The binder covers a patch on a DUF2726 domain-containing protein from Vibrio, where a tyrosine-bearing strand lies among helices. One of those helices presents several isoleucines and leads into a positively charged tail. The binder is an 89-residue minibinder with three helices.

Target sequence: MDTTQDNLRKALDKSPLYKRSILNKSERNVYFALKKLTNSFKGEFYIYPQINLGEIISAPDSPTGTAAYSAINSKRVDFCIADRHFNPIAVIEFQGEGHFQGDAKLRDDIKYKAATKAGIYYEPIYDSELSRLDVVLETRLKPILDIANIKNRP

Starting binder sequence: DDDDEDDDDRDRNFRRAIQSLNLLTQIIEERRKRRRRNGDDDDDDDDDFEMVEIFLKFLPSLTFSSKQLEELLKLLEDLFRLLRRAARR

Folding the sequences together gives this model.
């Protein structure tokens, strides 16, 4: 009945598929530095790699909300830190071969705009910063996590 | 070594300050909406000020341009207006 699904099944039959690591080597370094930081909070935060923004940001059921959601539902970030209630606190994007291109360019970035508007802290990590990740994450993220702990007090 | 890298660090720190301040304002607004049942139990107000203290303590002490400072001060004014409203007004 649904020939689209049958075509997909046939495509799967015709090609091998292979598993791959969730994170490349540079991304793993970021993950372990994040883990070191979140471990200091004794289970108050979780790290989720490879998160689609449409899973952590919602929009109203309206024409403008639908358009806004369409801008982000195909976008992914490398990491999301969530609190013990599974609320997103921060997202981290490793910029690999990219360079910091100035404040105006970052403010126009779709992922940056969406996270900021939703109340999620957005931190880009650049290749030049990999040698000092612990200091970078401590300086930039620890205050955000400290604030989130206060926010979550009963 | 060079003064141009100091300007880039200033701009990055300003951006982080702005993002953090907007986030802090949203957190306080959302927290107040969830717990608006009484104004006499003001442990929430102490938490709000503690969060602001954390932000200010970790805010970089780098210099800002006049335009950057004006933008930051507008956001700070909005935050302090929120704090007054949430406490008693």
């Amino acid at each position: 009945m649904d020939t689209t699904q049958d075509n997909l099944r046939k495509a799967l039959d015709k090609s091998p598929l292979y598993k791959r690591s969730i994170l490349n080597k540079s991304e793993r370094n970021v993950y372990f530095a994040l883990k070191k930081l979140t471990n200091s909070f004794k289970g108050e935060f979780y790290i989720y790699p490879q998160i689609n923004l449409g899973e952590i940001i919602s929009a109203p059921d309206s024409p403008t909300g639908t358009a806004a959601y369409s801008a982000i539902n195909s976008k992914r970030v490398d990491f999301c830190i969530a609190d013990r209630h599974f609320n997103p606190i921060a997202v981290i994007e490793f910029q690999g071969e990219g360079h910091f291109q100035g404040d105006a360019k970052l403010r126009d970035d779709i992922k940056y705009k969406a996270a900021t508007k939703a109340g999620i802290y957005y931190e880009p990590i650049y290749d030049s910063e990999l040698s000092r990740l612990d200091v970078v994450l401590e300086t930039r993220l620890k205050p955000i996590l400290d604030i989130a702990n206060i926010k979550n007090r009963p | 070594d060079d003064d141009d890298e100091d300007d880039d660090d200033r701009d990055r720190n300003f951006r982080r300050a702005i993002q953090s301040l907007n986030l802090l304002t949203q957190i306080i607004e959302e927290r107040r909406k969830r717990r608006r049942r009484n104004g006499d139990d003001d442990d929430d107000d102490d938490d709000d000020f503690e969060m602001v203290e954390i932000f200010l303590k970790f805010l970089p002490s780098l210099t800002f341009s006049s335009k950057q400072l004006e933008e930051l001060l507008k956001l700070l004014e909005d935050l302090f207006r929120l704090l007054r409203r949430a406490a008693r007004r």

All structures and outcomes here are computed, and none has been confirmed by experiment. Each round makes one or more swaps in the parent sequence, meaning the best binder so far.

## Round 1: R15H and M51V

The binder's R15, on helix 1, rests against target L106 and Y112, while M51, on helix 2, meets target I147 and I150. What do R15H and M51V do together?

The variant is predicted to bind far worse, with no reliable placement on the target. Both new side chains are shorter and may fail to reach their partners, but either swap could be responsible.

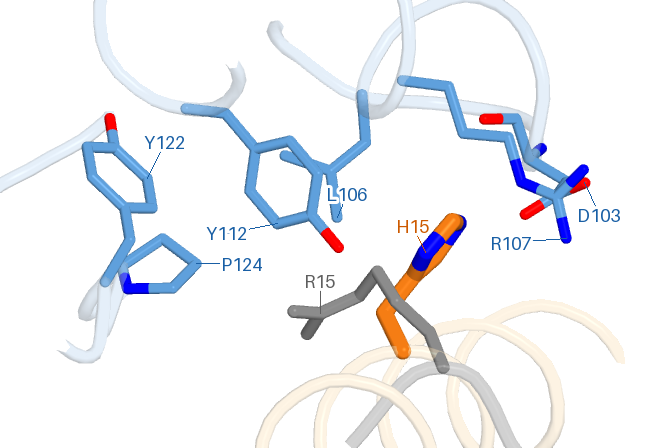
R15H beside target L106 and Y112, with the old side chain in gray, the new one in orange and target residues in blue. In every panel, a dashed line is a polar contact in that particular model; the discussion ignores those that don't recur across predictions.

## Round 2: Q19V and I54F

On helix 1, Q19 touches target Y112, Y121 and Y122 and hydrogen-bonds to the Y122 backbone. On helix 2, I54 lies against target P143, D146 and I147. How do Q19V and I54F fare?

Predicted binding is far worse, and no dependable complex emerges. Valine's side chain cannot make that hydrogen bond, and phenylalanine may crowd the target helix.

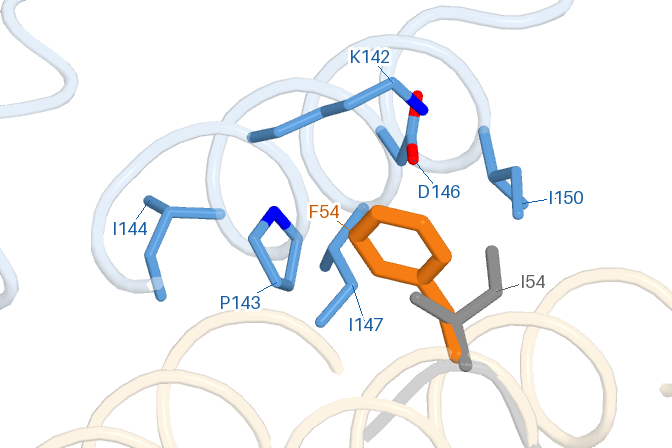
I54F, laid onto the earlier design's pose, near target P143, D146 and I147.

## Round 3: L23A

L23, on the binder's first helix, contacts target G119 and I144. What happens with L23A?

This single swap is predicted to bind far worse, leaving the binder's position uncertain. Trimming leucine to a methyl group probably empties an important hydrophobic contact.

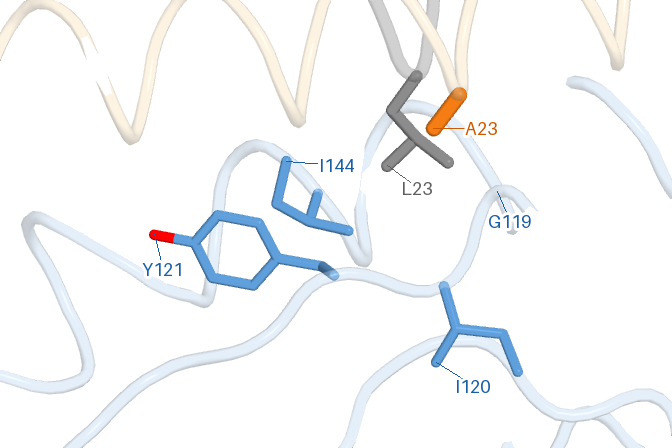
L23A with target G119, Y121 and I144.

## Round 4: D47E, E50F and M51E

On helix 2, D47 and E50 both touch target I150 and form salt bridges with target R153, while M51 covers target I147 and I150. What follows from D47E, E50F and M51E?

The design is predicted to bind far worse and finds no convincing pose. Plausible causes include losing the charge at binder position 50 and pressing a carboxylate against isoleucines at position 51.

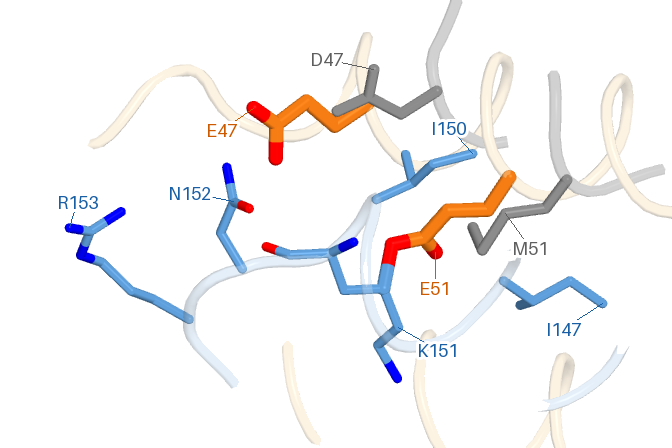
M51E and D47E near target I147, I150 and R153.

## Round 5: E30Y and E50A

E30, on helix 1, only grazes target K151, and the binder's E50 meets target I150 and R153. How does the target respond to E30Y and E50A?

Binding is expected to be far worse, and the modelled contacts are too uncertain to read. Removing both acids may weaken attraction to the target's basic tail.

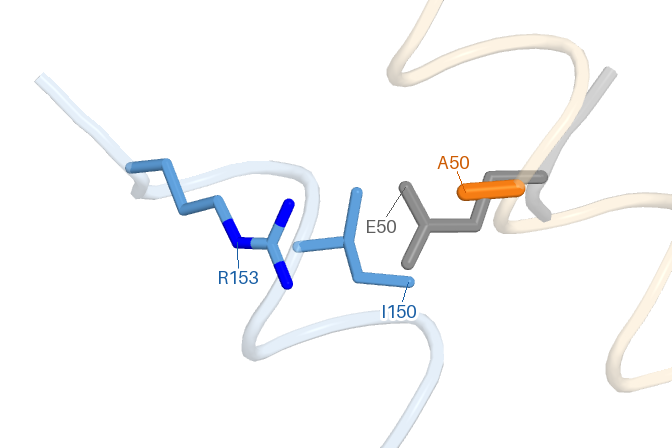
E50A beside target I150 and R153.

## Round 6: Q26K and I27V

On helix 1, Q26 hydrogen-bonds to the backbone of target T116 and G119, and I27 leans on target K151. What is the effect of Q26K with I27V?

Predicted binding is about the same, so the parent sequence stays. K26 bonds to the backbone of target T116 and K117, and V27 still touches target K151. Each replacement seems able to do much the same job as before.

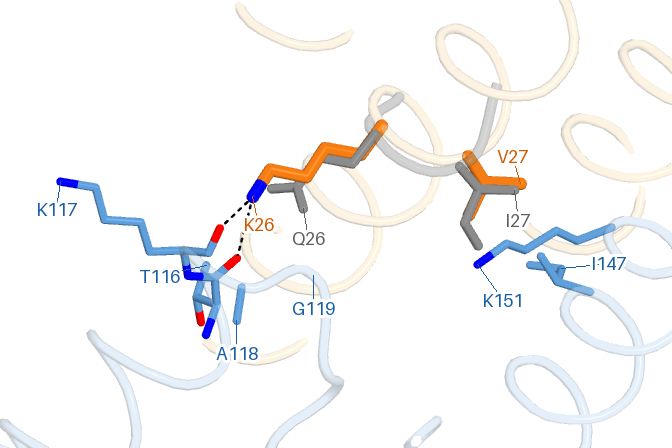
Q26K and I27V with target T116, K117, G119 and K151.

## Round 7: R12F, R15M and E50T

On helix 1, R12 lies against target F100, and R15 against target L106 and Y112. The binder's E50 pairs with target R153. Where do R12F, R15M and E50T lead?

They give a design predicted to bind far worse, without a trustworthy pose. Threonine cannot keep the salt bridge, which may matter, though the arginine swaps could also contribute.

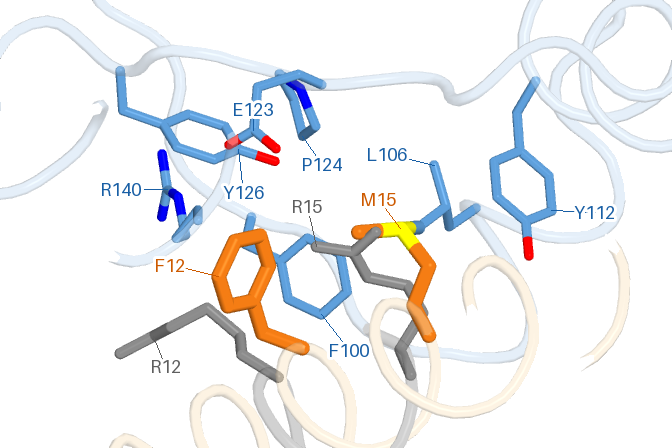
R15M and R12F near target F100, L106 and Y112.

## Round 8: E50R

The binder's E50, which touches target I150 and pairs with target R153, has so far changed only alongside other residues. What does E50R do alone?

It is predicted to bind worse. R50 keeps the I150 contact but loses the salt bridge, and the binder's I27 and R31 lose contacts with target K151. Replacing an attractive pair with like charges is the likely cost.

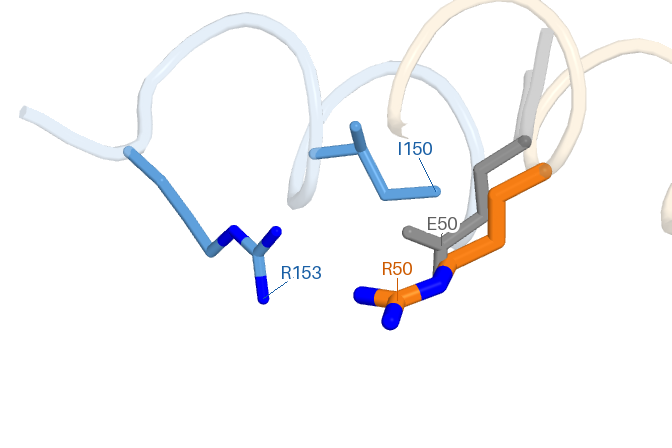
E50R beside target I150 and R153.

## Round 9: L23I

The binder's L23 sits against target G119 and I144. Does L23I, which moves the side chain's branch point, make a difference?

The variant is predicted to bind better and becomes the parent sequence. I23 keeps target G119 and trades I144 for Y121. Elsewhere, binder D8 reaches target F100, binder R15 hydrogen-bonds to the backbone of target Y122, and binder Q19 bonds to target T116. Isoleucine retains the bulk that alanine lacks, and its shape may seat helix 1 more snugly.

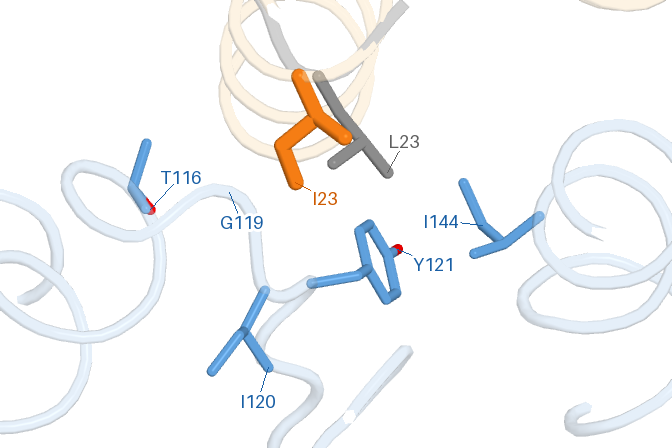
L23I with target G119, Y121 and I144.

## Round 10: D8A, R12M and I27S

On helix 1, D8 and R12 both touch target F100, while I27 meets target K151. What comes of D8A, R12M and I27S?

Together they are predicted to bind better, and all three are carried forward. The binder shifts: A8 brushes target Q101 and G102, M12 settles on target Q101 and P124, and S27 stays against target K151. Binder E30 gains a salt bridge with K151 and binder R31 bonds to the backbone of target R153, while contacts with target F100, D103 and Y122 are lost. A closer hold on the tail may explain the gain, but no single swap can take credit.

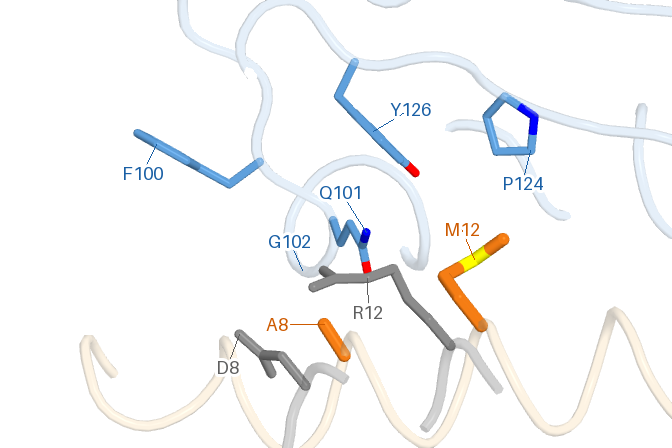
R12M and D8A near target F100, Q101, G102 and P124.

## Round 11: R15Q and R32G

The binder's R15 now forms a salt bridge with target D109 and touches target Y112. R32, further along helix 1, has no lasting contact. How do R15Q and R32G compare with the parent sequence?

Predicted binding holds level, and neither swap is kept. Q15 touches target L106 and Y112 and hydrogen-bonds to Y112, perhaps offsetting the lost salt bridge. G32 has no stable partner.

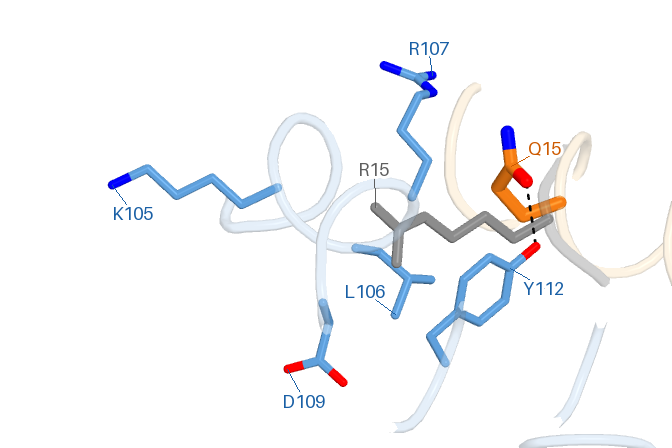
R15Q with target L106, D109 and Y112.

## Round 12: E30D

The binder's E30 lies against target K151 in a salt bridge. What happens when E30D shortens it by one carbon?

The prediction is essentially unchanged, and the parent sequence stands. D30 makes the same salt bridge, suggesting that either acid can reach the flexible lysine.

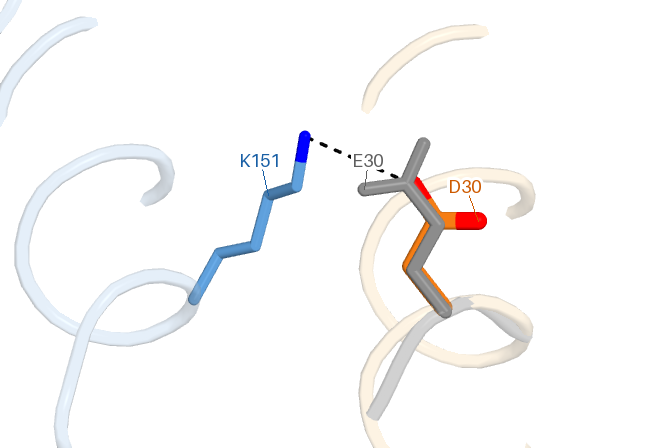
E30D beside target K151.

## Round 13: R15Q, N38T and D43K

The binder's R15 engages target D109 and Y112, whereas N38 on helix 1 and D43 in a binder loop make no consistent contact. What do R15Q, N38T and D43K bring?

The variant is predicted to bind about as well as its parent and is set aside. Q15 again meets target L106 and Y112 in what looks like an even trade, and T38 and K43 remain unengaged.

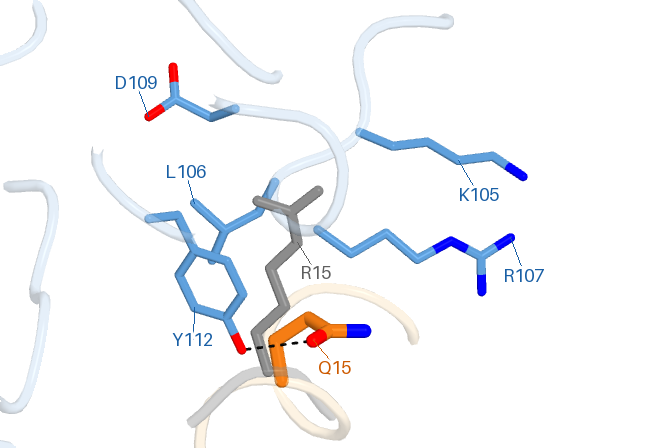
R15Q near target L106, D109 and Y112.

## Round 14: R16W

R16, on helix 1, forms a salt bridge with target E123 but also lies against the like-charged target R140. How does R16W turn out?

There is no clear change in predicted binding, so arginine stays. W16 spreads over target Y121, R140 and P143 and hydrogen-bonds to the R140 backbone. New packing and relief from repulsion may balance the lost salt bridge.

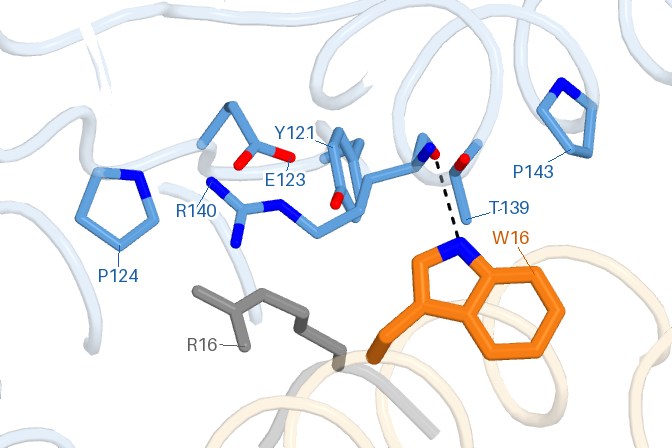
R16W with target Y121, E123, R140 and P143.

## Round 15: R16L, E30K and I54L

Binder R16 contacts target E123 and R140, binder E30 pairs with target K151, and binder I54 rests on target P143, D146 and I147. What results from R16L, E30K and I54L?

The combination is predicted to bind far worse. In a shifted pose, L16 keeps only target R140, K30 has no lasting partner, and L54 trades target P143 for I150. Binder S27 and R31 also lose contacts with target K151. Repulsion between K30 and that lysine is a reasonable suspect, though the other swaps may share the blame.

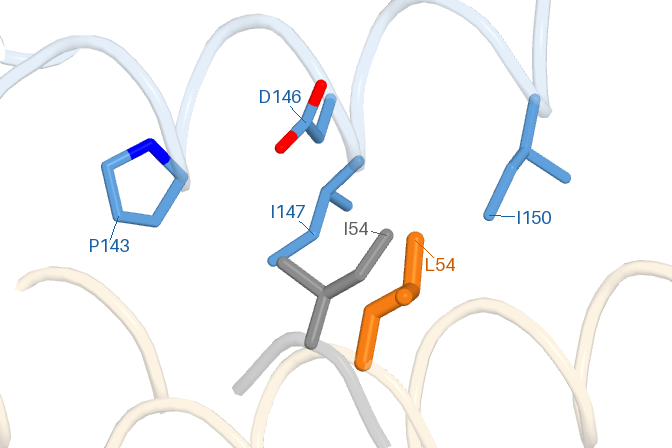
I54L near target P143, D146, I147 and I150.

## Round 16: E30D and D47N

The binder's E30 and D47 form salt bridges with target K151 and R153, respectively. What do E30D and D47N do to this arrangement?

Predicted binding stays about the same, and the parent sequence is retained. D30 keeps its salt bridge, while N47 touches target I150 and hydrogen-bonds to target R153. A neutral polar group appears sufficient at position 47.

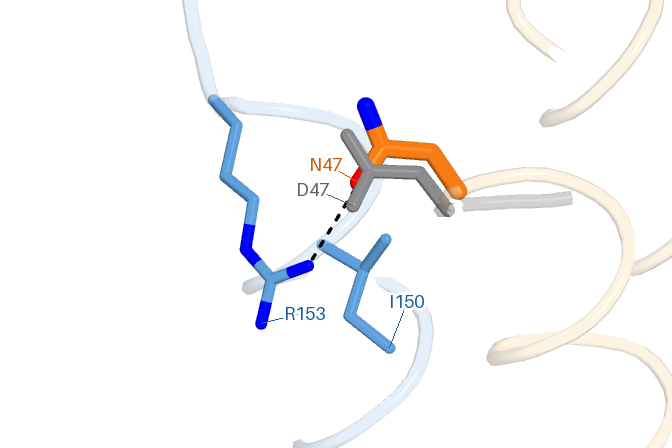
D47N beside target I150 and R153.

## Round 17: R15Q and P60A

The binder's R15 contacts target D109 and Y112, while P60, in helix 2, has no persistent contact. How does R15Q fare alongside P60A?

The pair is predicted to bind better, and both swaps are kept. Q15 touches target L106 and Y112 and hydrogen-bonds to Y112, as in rounds 11 and 13, and A60 gains no partner, so the contacts do not explain the improvement. Replacing proline may steady helix 2, but P60A is never tested alone.

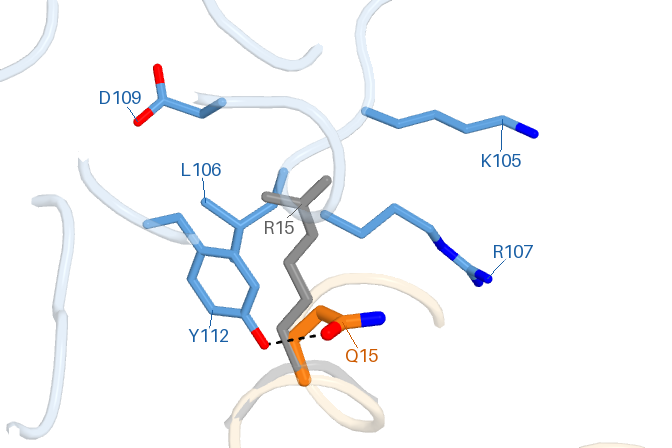
R15Q with target L106, D109 and Y112.

## What the target wants

The best design comes from round 17 and carries D8A, R12M, R15Q, L23I, I27S and P60A. It is predicted to bind far better than the start, with a confidently modelled interface.

Final binder sequence: DDDDEDDADRDMNFQRAIQSLNILTQSIEERRKRRRRNGDDDDDDDDDFEMVEIFLKFLASLTFSSKQLEELLKLLEDLFRLLRRAARR

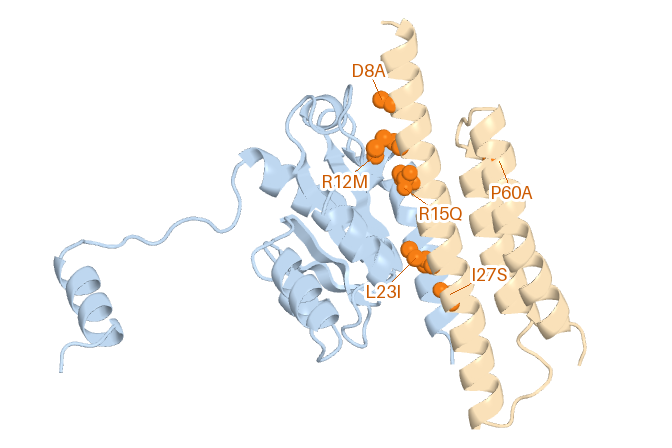
The final complex, with the target in pale blue, the binder in pale orange and side chains that differ from the start as orange spheres.

On binder helix 1, the predictions favor a substantial hydrophobic side chain at position 23, with isoleucine against target Y121 ahead of leucine and alanine far behind. The best design places glutamines at 15 and 19 to hydrogen-bond with target Y112 and the Y122 backbone, and methionine at 12 against target P124, though none is tested alone. Position 16 accepts arginine or tryptophan.

On helix 2, the favored design keeps hydrophobic M51, I54 and F58 over target P143, I147 and I150, and has alanine in place of proline at 60. Every variant altering 51 or 54 is predicted to bind far worse, although each includes other swaps.

At the target's basic tail, the predictions favor glutamate at binder position 50 for target R153, either acid at 30 for target K151, and aspartate or asparagine at 47. The binder's R31 and R34 add hydrogen bonds to the tail's backbone. The predictions argue against a very small side chain at 23, a positive charge at 50 and, less certainly, a positive charge at 30.